Scientist: The target is a head-tail adaptor protein from Pseudomonadota: MSLFDGMAGVLTGVFGAPTIYQPKGDVSRTVDAVCRNGPIEVTDAEGHTVMILSPTLRVRRDLAPELARGDIILPSAPVTMAGRTFEVINMLPSGSPAQDSFLIAELEEVDP

The starting minibinder is: SPLFAKEFMAIVDRAKKLEDAFKSSTPNLKSLREFIRQAKAILYDFDQLRKENPGESKEDKGTLDIKQDAFLNLLEDIKVKERELIAELNN

Folding the sequences together gives this model.
Amino acid sequence: MSLFDGMAGVLTGVFGAPTIYQPKGDVSRTVDAVCRNGPIEVTDAEGHTVMILSPTLRVRRDLAPELARGDIILPSAPVTMAGRTFEVINMLPSGSPAQDSFLIAELEEVDP
Amino acid sequence: SPLFAKEFMAIVDRAKKLEDAFKSSTPNLKSLREFIRQAKAILYDFDQLRKENPGESKEDKGTLDIKQDAFLNLLEDIKVKERELIAELNN
């Protein structure tokens, strides 16, 4: 149990931005998430650092447990990504997948 | 640890106050550059907190990472506003 268990929703909401998430073949919903226009560093399942140059999405697993390749993301932040449409092209390792509280996805911009 | 959580919340509080100040301000180059300086100091504090707590759980590391990434987006937004203002002044 982490020190942040009772605080995670508040902390995420303070700096996460509303993000439209459309699971493939399903209705859209808004989730708090953080999109970044690369590069970022992530740790793979073996503990190695991997550099991701593409845009990425980071979101709590319990908010989008079905997040997968082909899903559509419409960020509201940062300003360089807001109003643009992205597709999940890869799910990235974030340590042990069964124990991760966060999902990380690689994105590619697509036409609306 | 309680000390880690206290220090983390202090950094988040400073970050929120900066965000509020930026969003409520009428922008000028002096204030935007001060916002950038303060944002970099806050980012340094995030890095120091991570460095000082290497034994934190993966979930705590993920929470720190997502908050730091969200704050990096704020810094980038301030920098975009600075570039826009410079462009306006050159027209």
């Amino acid at each position: 149990m982490s020190l942040f268990d009772g605080m995670a929703g508040v902390l995420t909401g303070v700096f996460g931005a509303p993000t439209i998430y459309q699971p493939k073949g399903d209705v859209s919903r808004t989730v708090d998430a953080v999109c970044r226009n690369g590069p970022i560093e992530v740790t793979d399942a073996e503990g190695h650092t991997v550099m991701i140059l593409s845009p990425t999405l980071r979101v709590r697993r319990d908010l989008a447990p079905e997040l997968a390749r082909g899903d559509i993301i419409l960020p509201s932040a940062p300003v360089t990504m807001a109003g643009r449409t992205f597709e999940v092209i890869n799910m990235l390792p974030s340590g042990s997948p069964a124990q991760d509280s966060f999902l990380i996805a690689e994105l590619e911009e697509v036409d609306p | 640890s309680p000390l880690f959580a206290k220090e983390f919340m202090a950094i988040v509080d400073r970050a929120k106050k900066l965000e509020d100040a930026f969003k409520s301000s009428t922008p000028n180059l002096k204030s935007l550059r001060e916002f950038i300086r303060q944002a970099k100091a806050i980012l340094y504090d995030f890095d120091q907190l991570r460095k000082e707590n290497p034994g934190e759980s993966k979930e705590d590391k993920g929470t720190l990472d997502i908050k730091q990434d969200a704050f990096l987006n704020l810094l980038e937004d301030i920098k975009v506003k600075e570039r826009e203002l410079i462009a306006e002044l050159n027209n």

Colleague: All structures and binding outcomes here come from computation, not measurement.

Scientist: In the binder, would valine in place of Met9 and leucine in place of Glu19 tighten or loosen the predicted grip?

Colleague: Loosen it. On helix 1, Met9 rests against the target's Met7 and Leu11, while Glu19 grazes its Val14. The shorter valine may not reach that hydrophobic patch, but the mutant cannot be placed reliably.

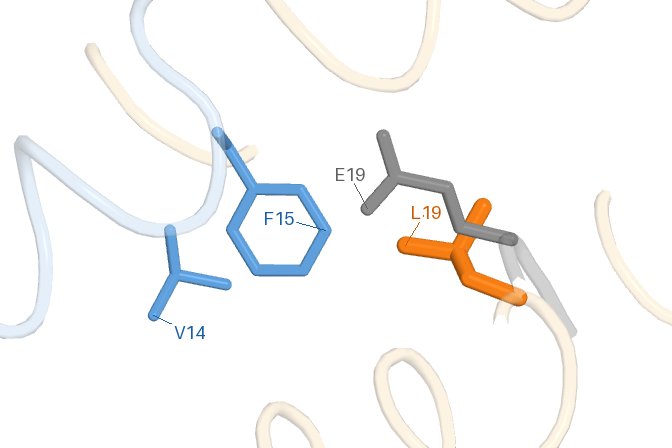
Leucine in place of Glu19, overlaid on the earlier pose, with the old side chain gray, the new one orange and target Val14 and Phe15 blue. Here and below, any dashes link polar atoms that lie close in one sampled model; the text counts only contacts that most of the models share.

Scientist: Does alanine in place of Lys58 bring stronger predicted binding?

Colleague: No, it about matches the start. Lys58, on helix 3, touches target Gly95 and forms a salt bridge with Asp100; alanine only brushes target Ser96. That bridge appears dispensable.

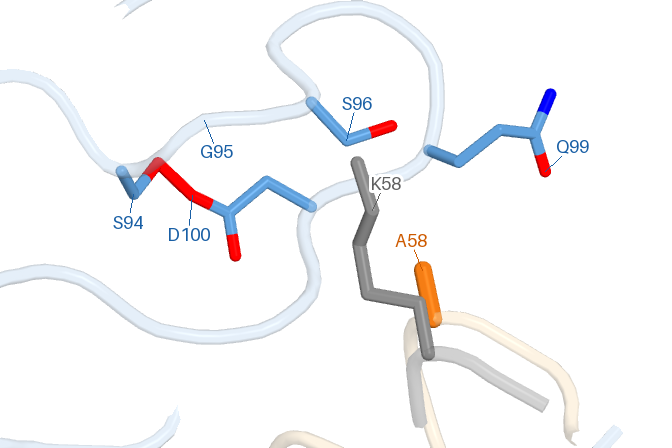
Alanine in place of Lys58, with target Gly95, Ser96 and Asp100.

Scientist: Is tryptophan in place of Asp69, with valine in place of Asp77, an improvement?

Colleague: No, a large predicted regression. Binder Asp69 lies against target Arg36 and pairs with Arg58. Binder Asp77 meets target Pro78 and Val79, hydrogen-bonding to the latter's backbone. No dependable pose emerges, perhaps because neither replacement can supply those polar interactions.

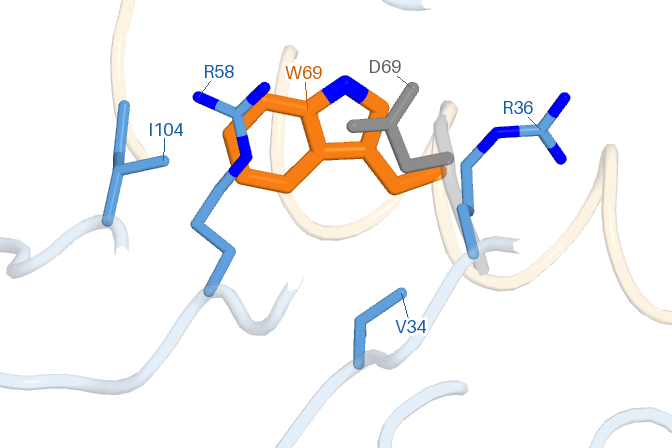
Tryptophan in place of Asp69, overlaid on the earlier pose, with target Arg36 and Arg58.

Scientist: Would methionine in place of Phe8 and proline in place of Asp77 be expected to raise or lower binding?

Colleague: Lower it sharply. Phe8 normally sits against the target's Phe4 and Leu11. Proline removes Asp77's hydrogen-bonding side chain and may distort helix 3, though the mutant's placement is too uncertain to tell.

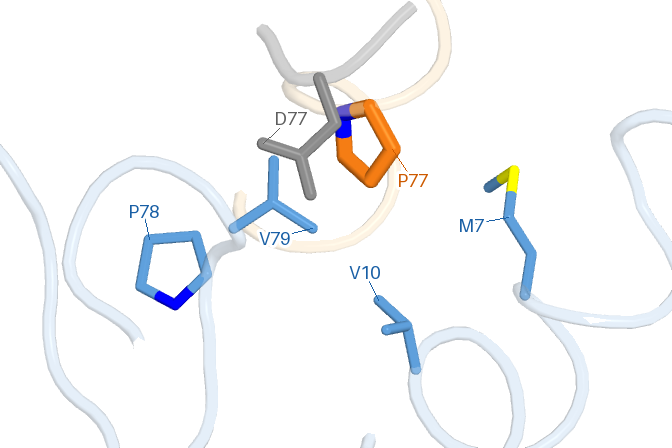
Proline in place of Asp77, with target Pro78 and Val79.

Scientist: Would glutamine in place of the binder's Phe4 and proline in place of Asp69 tighten the modelled grip?

Colleague: They loosen it, leaving no trustworthy pose. The binder's Phe4 originally contacts the target's own Phe4. Glutamine gives up that aromatic pairing, while proline cannot bridge to target Arg58 and may strain the helix.

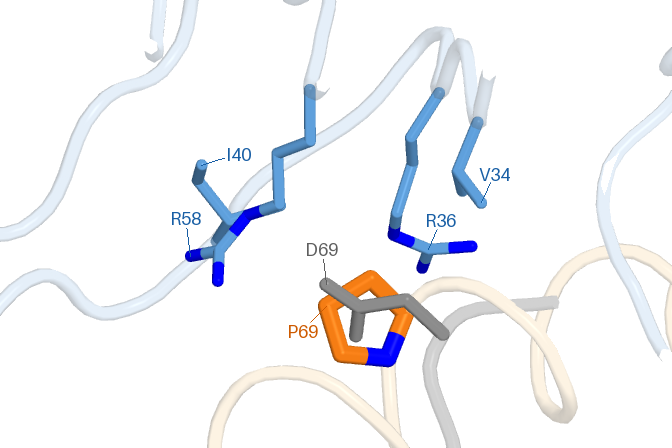
Proline in place of Asp69, with target Arg36 and Arg58.

Scientist: Do tyrosine in place of Ile66 and aspartate in place of Glu76 strengthen predicted binding?

Colleague: Yes, greatly, making this the best design so far. Tyrosine keeps isoleucine's contacts with target Val34, Arg58 and Phe102 and adds Gly16 and Ala33. Asp76 forms a salt bridge with target Arg36, where glutamate had no lasting partner. The broad ring, the charge pair or both could be responsible.

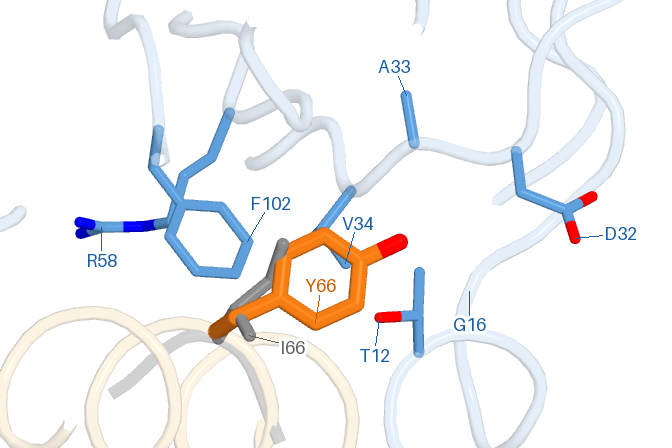
Tyrosine in place of Ile66, with target Gly16, Ala33, Val34, Arg58 and Phe102.

Scientist: Building on that, are glycine in place of Lys16 and threonine in place of Asp77 an improvement?

Colleague: No, a predicted regression. Lys16 leans on target Val14, which glycine only skims, and threonine loses Asp77's hold on target Pro78 and Val79. Binder Glu19 now meets Val14, apparently without compensating.

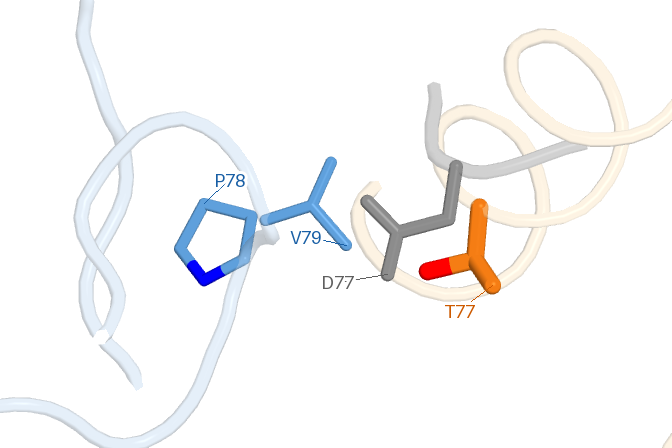
Threonine in place of Asp77, with target Pro78 and Val79.

Scientist: Would leucine in place of Lys58 and methionine in place of Asp77 raise or lower computed binding?

Colleague: Lower it, most likely. Leucine settles against target Gly95 and Ser96, which lysine only grazes in the best design so far, but methionine lets go of target Pro78 and Val79. Binder Asp60 also loses its hydrogen bond to target Leu3, and Tyr66 its contact with target Gly16.

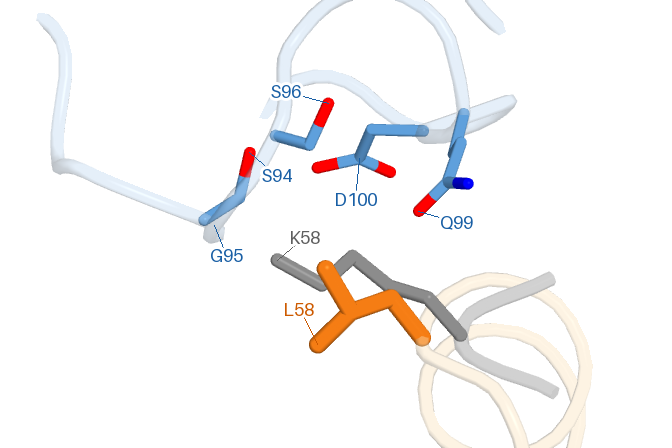
Leucine in place of Lys58, with target Gly95 and Ser96.

Scientist: Would isoleucine in place of Asp65 and valine in place of Leu72 tighten or loosen the predicted grip?

Colleague: Loosen it. Position 65 still brushes target Arg58, and 72 still contacts target Arg36, so local contacts explain little. Elsewhere, binder Asp69 gains a salt bridge to Arg36, but losses include binder Asn73's hydrogen bond to that arginine.

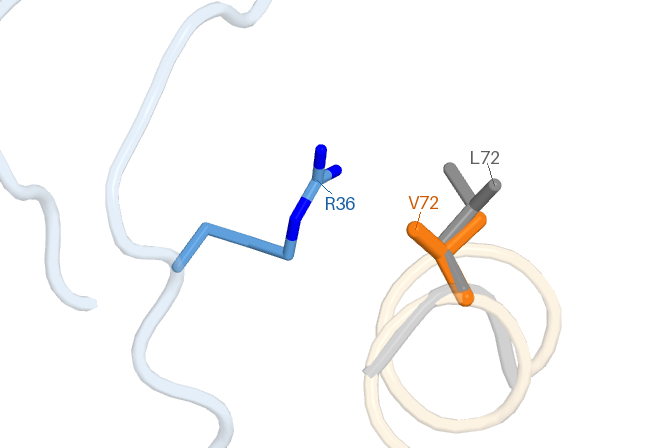
Valine in place of Leu72, with target Arg36.

Scientist: Do aspartate in place of Glu56 and phenylalanine in place of Tyr66 bring stronger modelled binding?

Colleague: No, it stays about level, and neither is kept. Position 56 loses only a glancing contact with target Leu3. Phenylalanine touches the same target residues as tyrosine, suggesting the ring matters more than the hydroxyl.

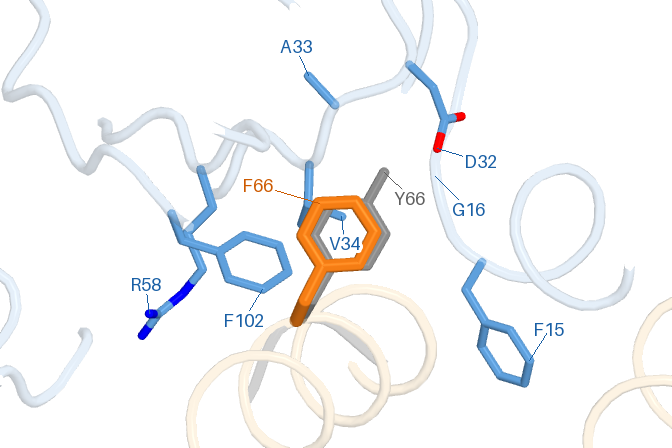
Phenylalanine in place of Tyr66, with target Gly16, Val34, Arg58 and Phe102.

Scientist: Is aspartate in place of Tyr66, with phenylalanine in place of Asp77, an improvement?

Colleague: No, a severe predicted regression, with no convincing bound arrangement. A small charged group probably suits the ring's site by target Val34 and Phe102 poorly, and phenylalanine cannot reproduce Asp77's hydrogen bond to target Val79.

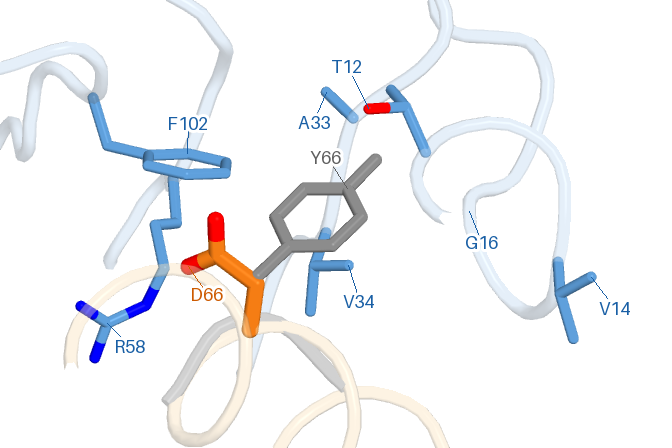
Aspartate in place of Tyr66, overlaid on the earlier pose, with target Val34, Arg58 and Phe102.

Scientist: Would leucine in place of Phe8 and phenylalanine in place of Tyr66 be expected to raise or lower binding?

Colleague: Raise it, and both carry forward. Leu8 lacks steady contact, whereas Phe8 touched target Phe4. Phe66 keeps tyrosine's partners and adds target Val14 and Phe15, and binder Lys16 also reaches Phe15. Several other contacts lapse, and the earlier Phe66 mutant was neutral, so the source of the gain is unclear.

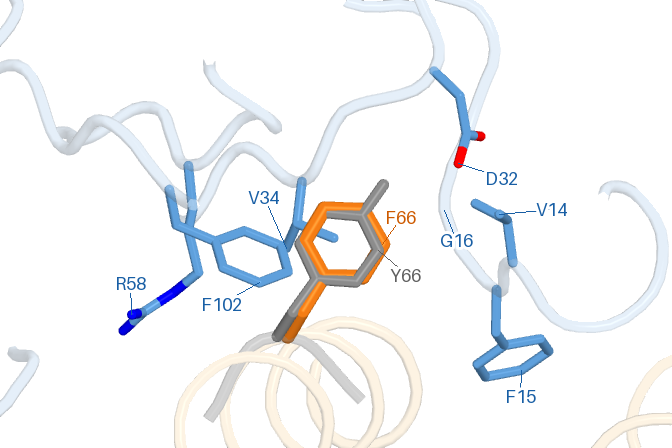
Phenylalanine in place of Tyr66, with target Val14, Phe15, Val34 and Phe102.

Scientist: Would glutamate in place of Leu72 tighten or loosen the computed grip?

Colleague: Loosen it. Leucine lies against target Arg36, and glutamate forms a salt bridge with it instead. With binder Asp69 and Asp76 already nearby, another acid may be worth less than leucine's nonpolar contact.

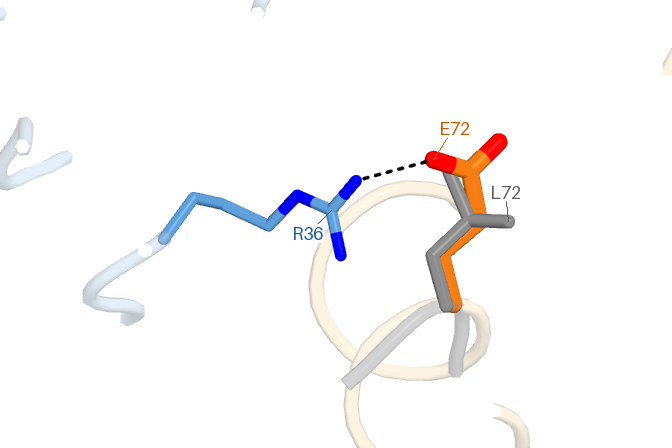
Glutamate in place of Leu72, with target Arg36.

Scientist: Does leucine in place of Asp60 bring stronger predicted binding?

Colleague: Yes, and it becomes the best design so far. Asp60 has no stable partner by now, whereas leucine nestles against target Phe4 and Met7, plausibly a better match for that oily surface. The binder shifts: its Val12 meets target Val10, and its Lys61 touches target Gly95 and hydrogen-bonds to Ser94's backbone.

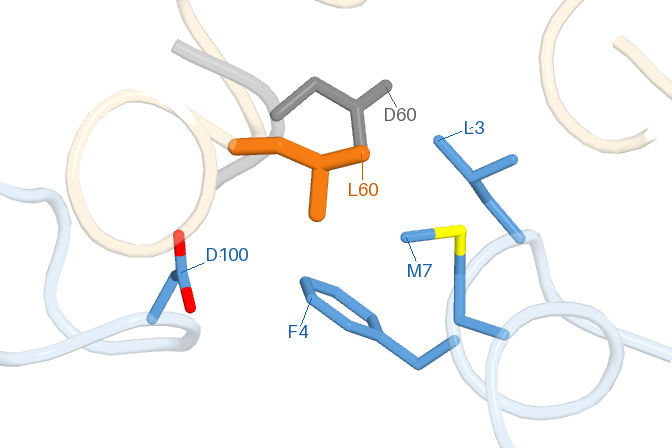
Leucine in place of Asp60, with target Phe4 and Met7.

Scientist: Are glutamine in place of Thr63 and lysine in place of Asp65 an improvement?

Colleague: No, a large predicted regression. Glutamine keeps contact with target Leu11 and adds Phe102, but loses threonine's hydrogen bonds to target Asp100. Lysine puts a positive charge beside target Arg58, where aspartate made a salt bridge. Either could be costly, and the new contacts of binder Val12 and Lys61 vanish too.

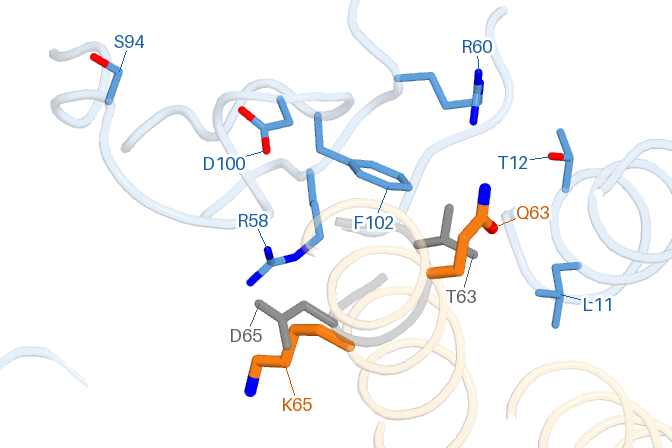
Glutamine in place of Thr63 and lysine in place of Asp65, with target Leu11, Arg58 and Asp100.

Scientist: Would methionine in place of Phe66 and tyrosine in place of Leu72 raise or lower expected binding?

Colleague: Lower it substantially. Methionine keeps most of the ring's partners but loses target Gly16, while tyrosine still contacts target Arg36. The binder moves, gaining a bridge from its Asp69 to Arg36 but losing those Val12 and Lys61 contacts. The altered shapes may seat helix 3 less well.

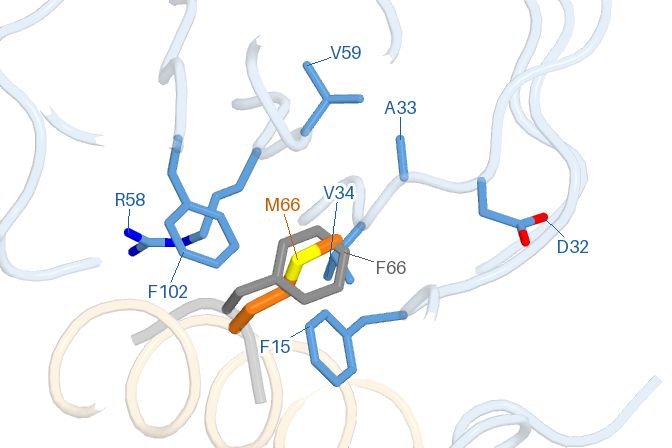
Methionine in place of Phe66, with target Ala33, Val34, Arg58 and Phe102.

Scientist: Would leucine in place of Lys61 and asparagine in place of Thr63 tighten or loosen the predicted grip?

Colleague: Loosen it greatly. Leucine abandons target Ser94 and Gly95, and asparagine trades target Leu11 and Asp100 for Phe102. As the pose shifts, binder Lys67 gains a hydrogen bond to Leu11's backbone, but binder Gly62 loses its bond to Asp100. Releasing that target loop probably hurts.

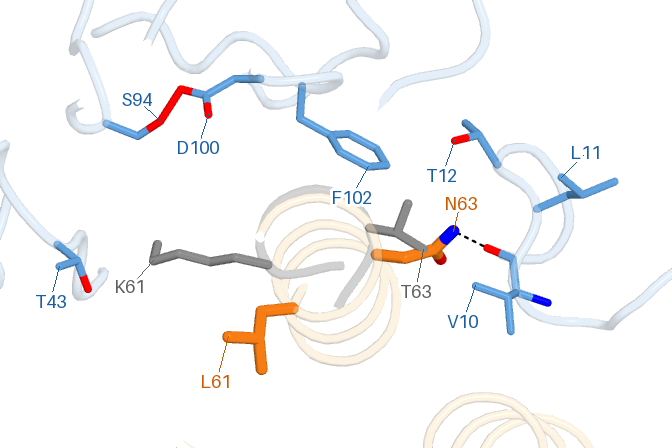
Leucine in place of Lys61 and asparagine in place of Thr63, with target Leu11, Ser94, Asp100 and Phe102.

Scientist: Which design is best overall?

Colleague: The one with leucine in place of both Phe8 and Asp60, phenylalanine in place of Ile66 and aspartate in place of Glu76. Its interface is confidently modelled, and it is predicted to bind far better than the start: SPLFAKELMAIVDRAKKLEDAFKSSTPNLKSLREFIRQAKAILYDFDQLRKENPGESKELKGTLDFKQDAFLNLLDDIKVKERELIAELNN

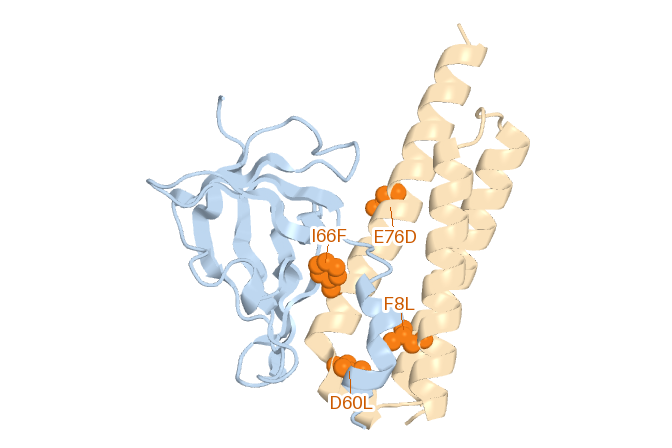
The final complex, with the target pale blue, the binder pale orange and side chains differing from the start as orange spheres.

Scientist: What does this target want from a binder?

Colleague: The predictions favor an interface carried mainly by helix 3. It has an aromatic ring at 66 against target Val34, Arg58 and Phe102, leucine at 60 against target Phe4 and Met7, and leucine at 72 along target Arg36. On helix 1, nonpolar residues at 8, 9 and 12 cover target Met7 and Val10.

They also favor aspartates at 65 and 69 for target Arg58, at 76 for Arg36 and at 77 for Val79's backbone, with binder Lys61 and Thr63 holding target Ser94 and Asp100. Most of these preferences come from paired mutations, so individual credit is uncertain.

The predictions argue against proline in helix 3, positive charge at 65, acids at 66 or 72, and replacing Asp77, since every mutant lacking it fares worse.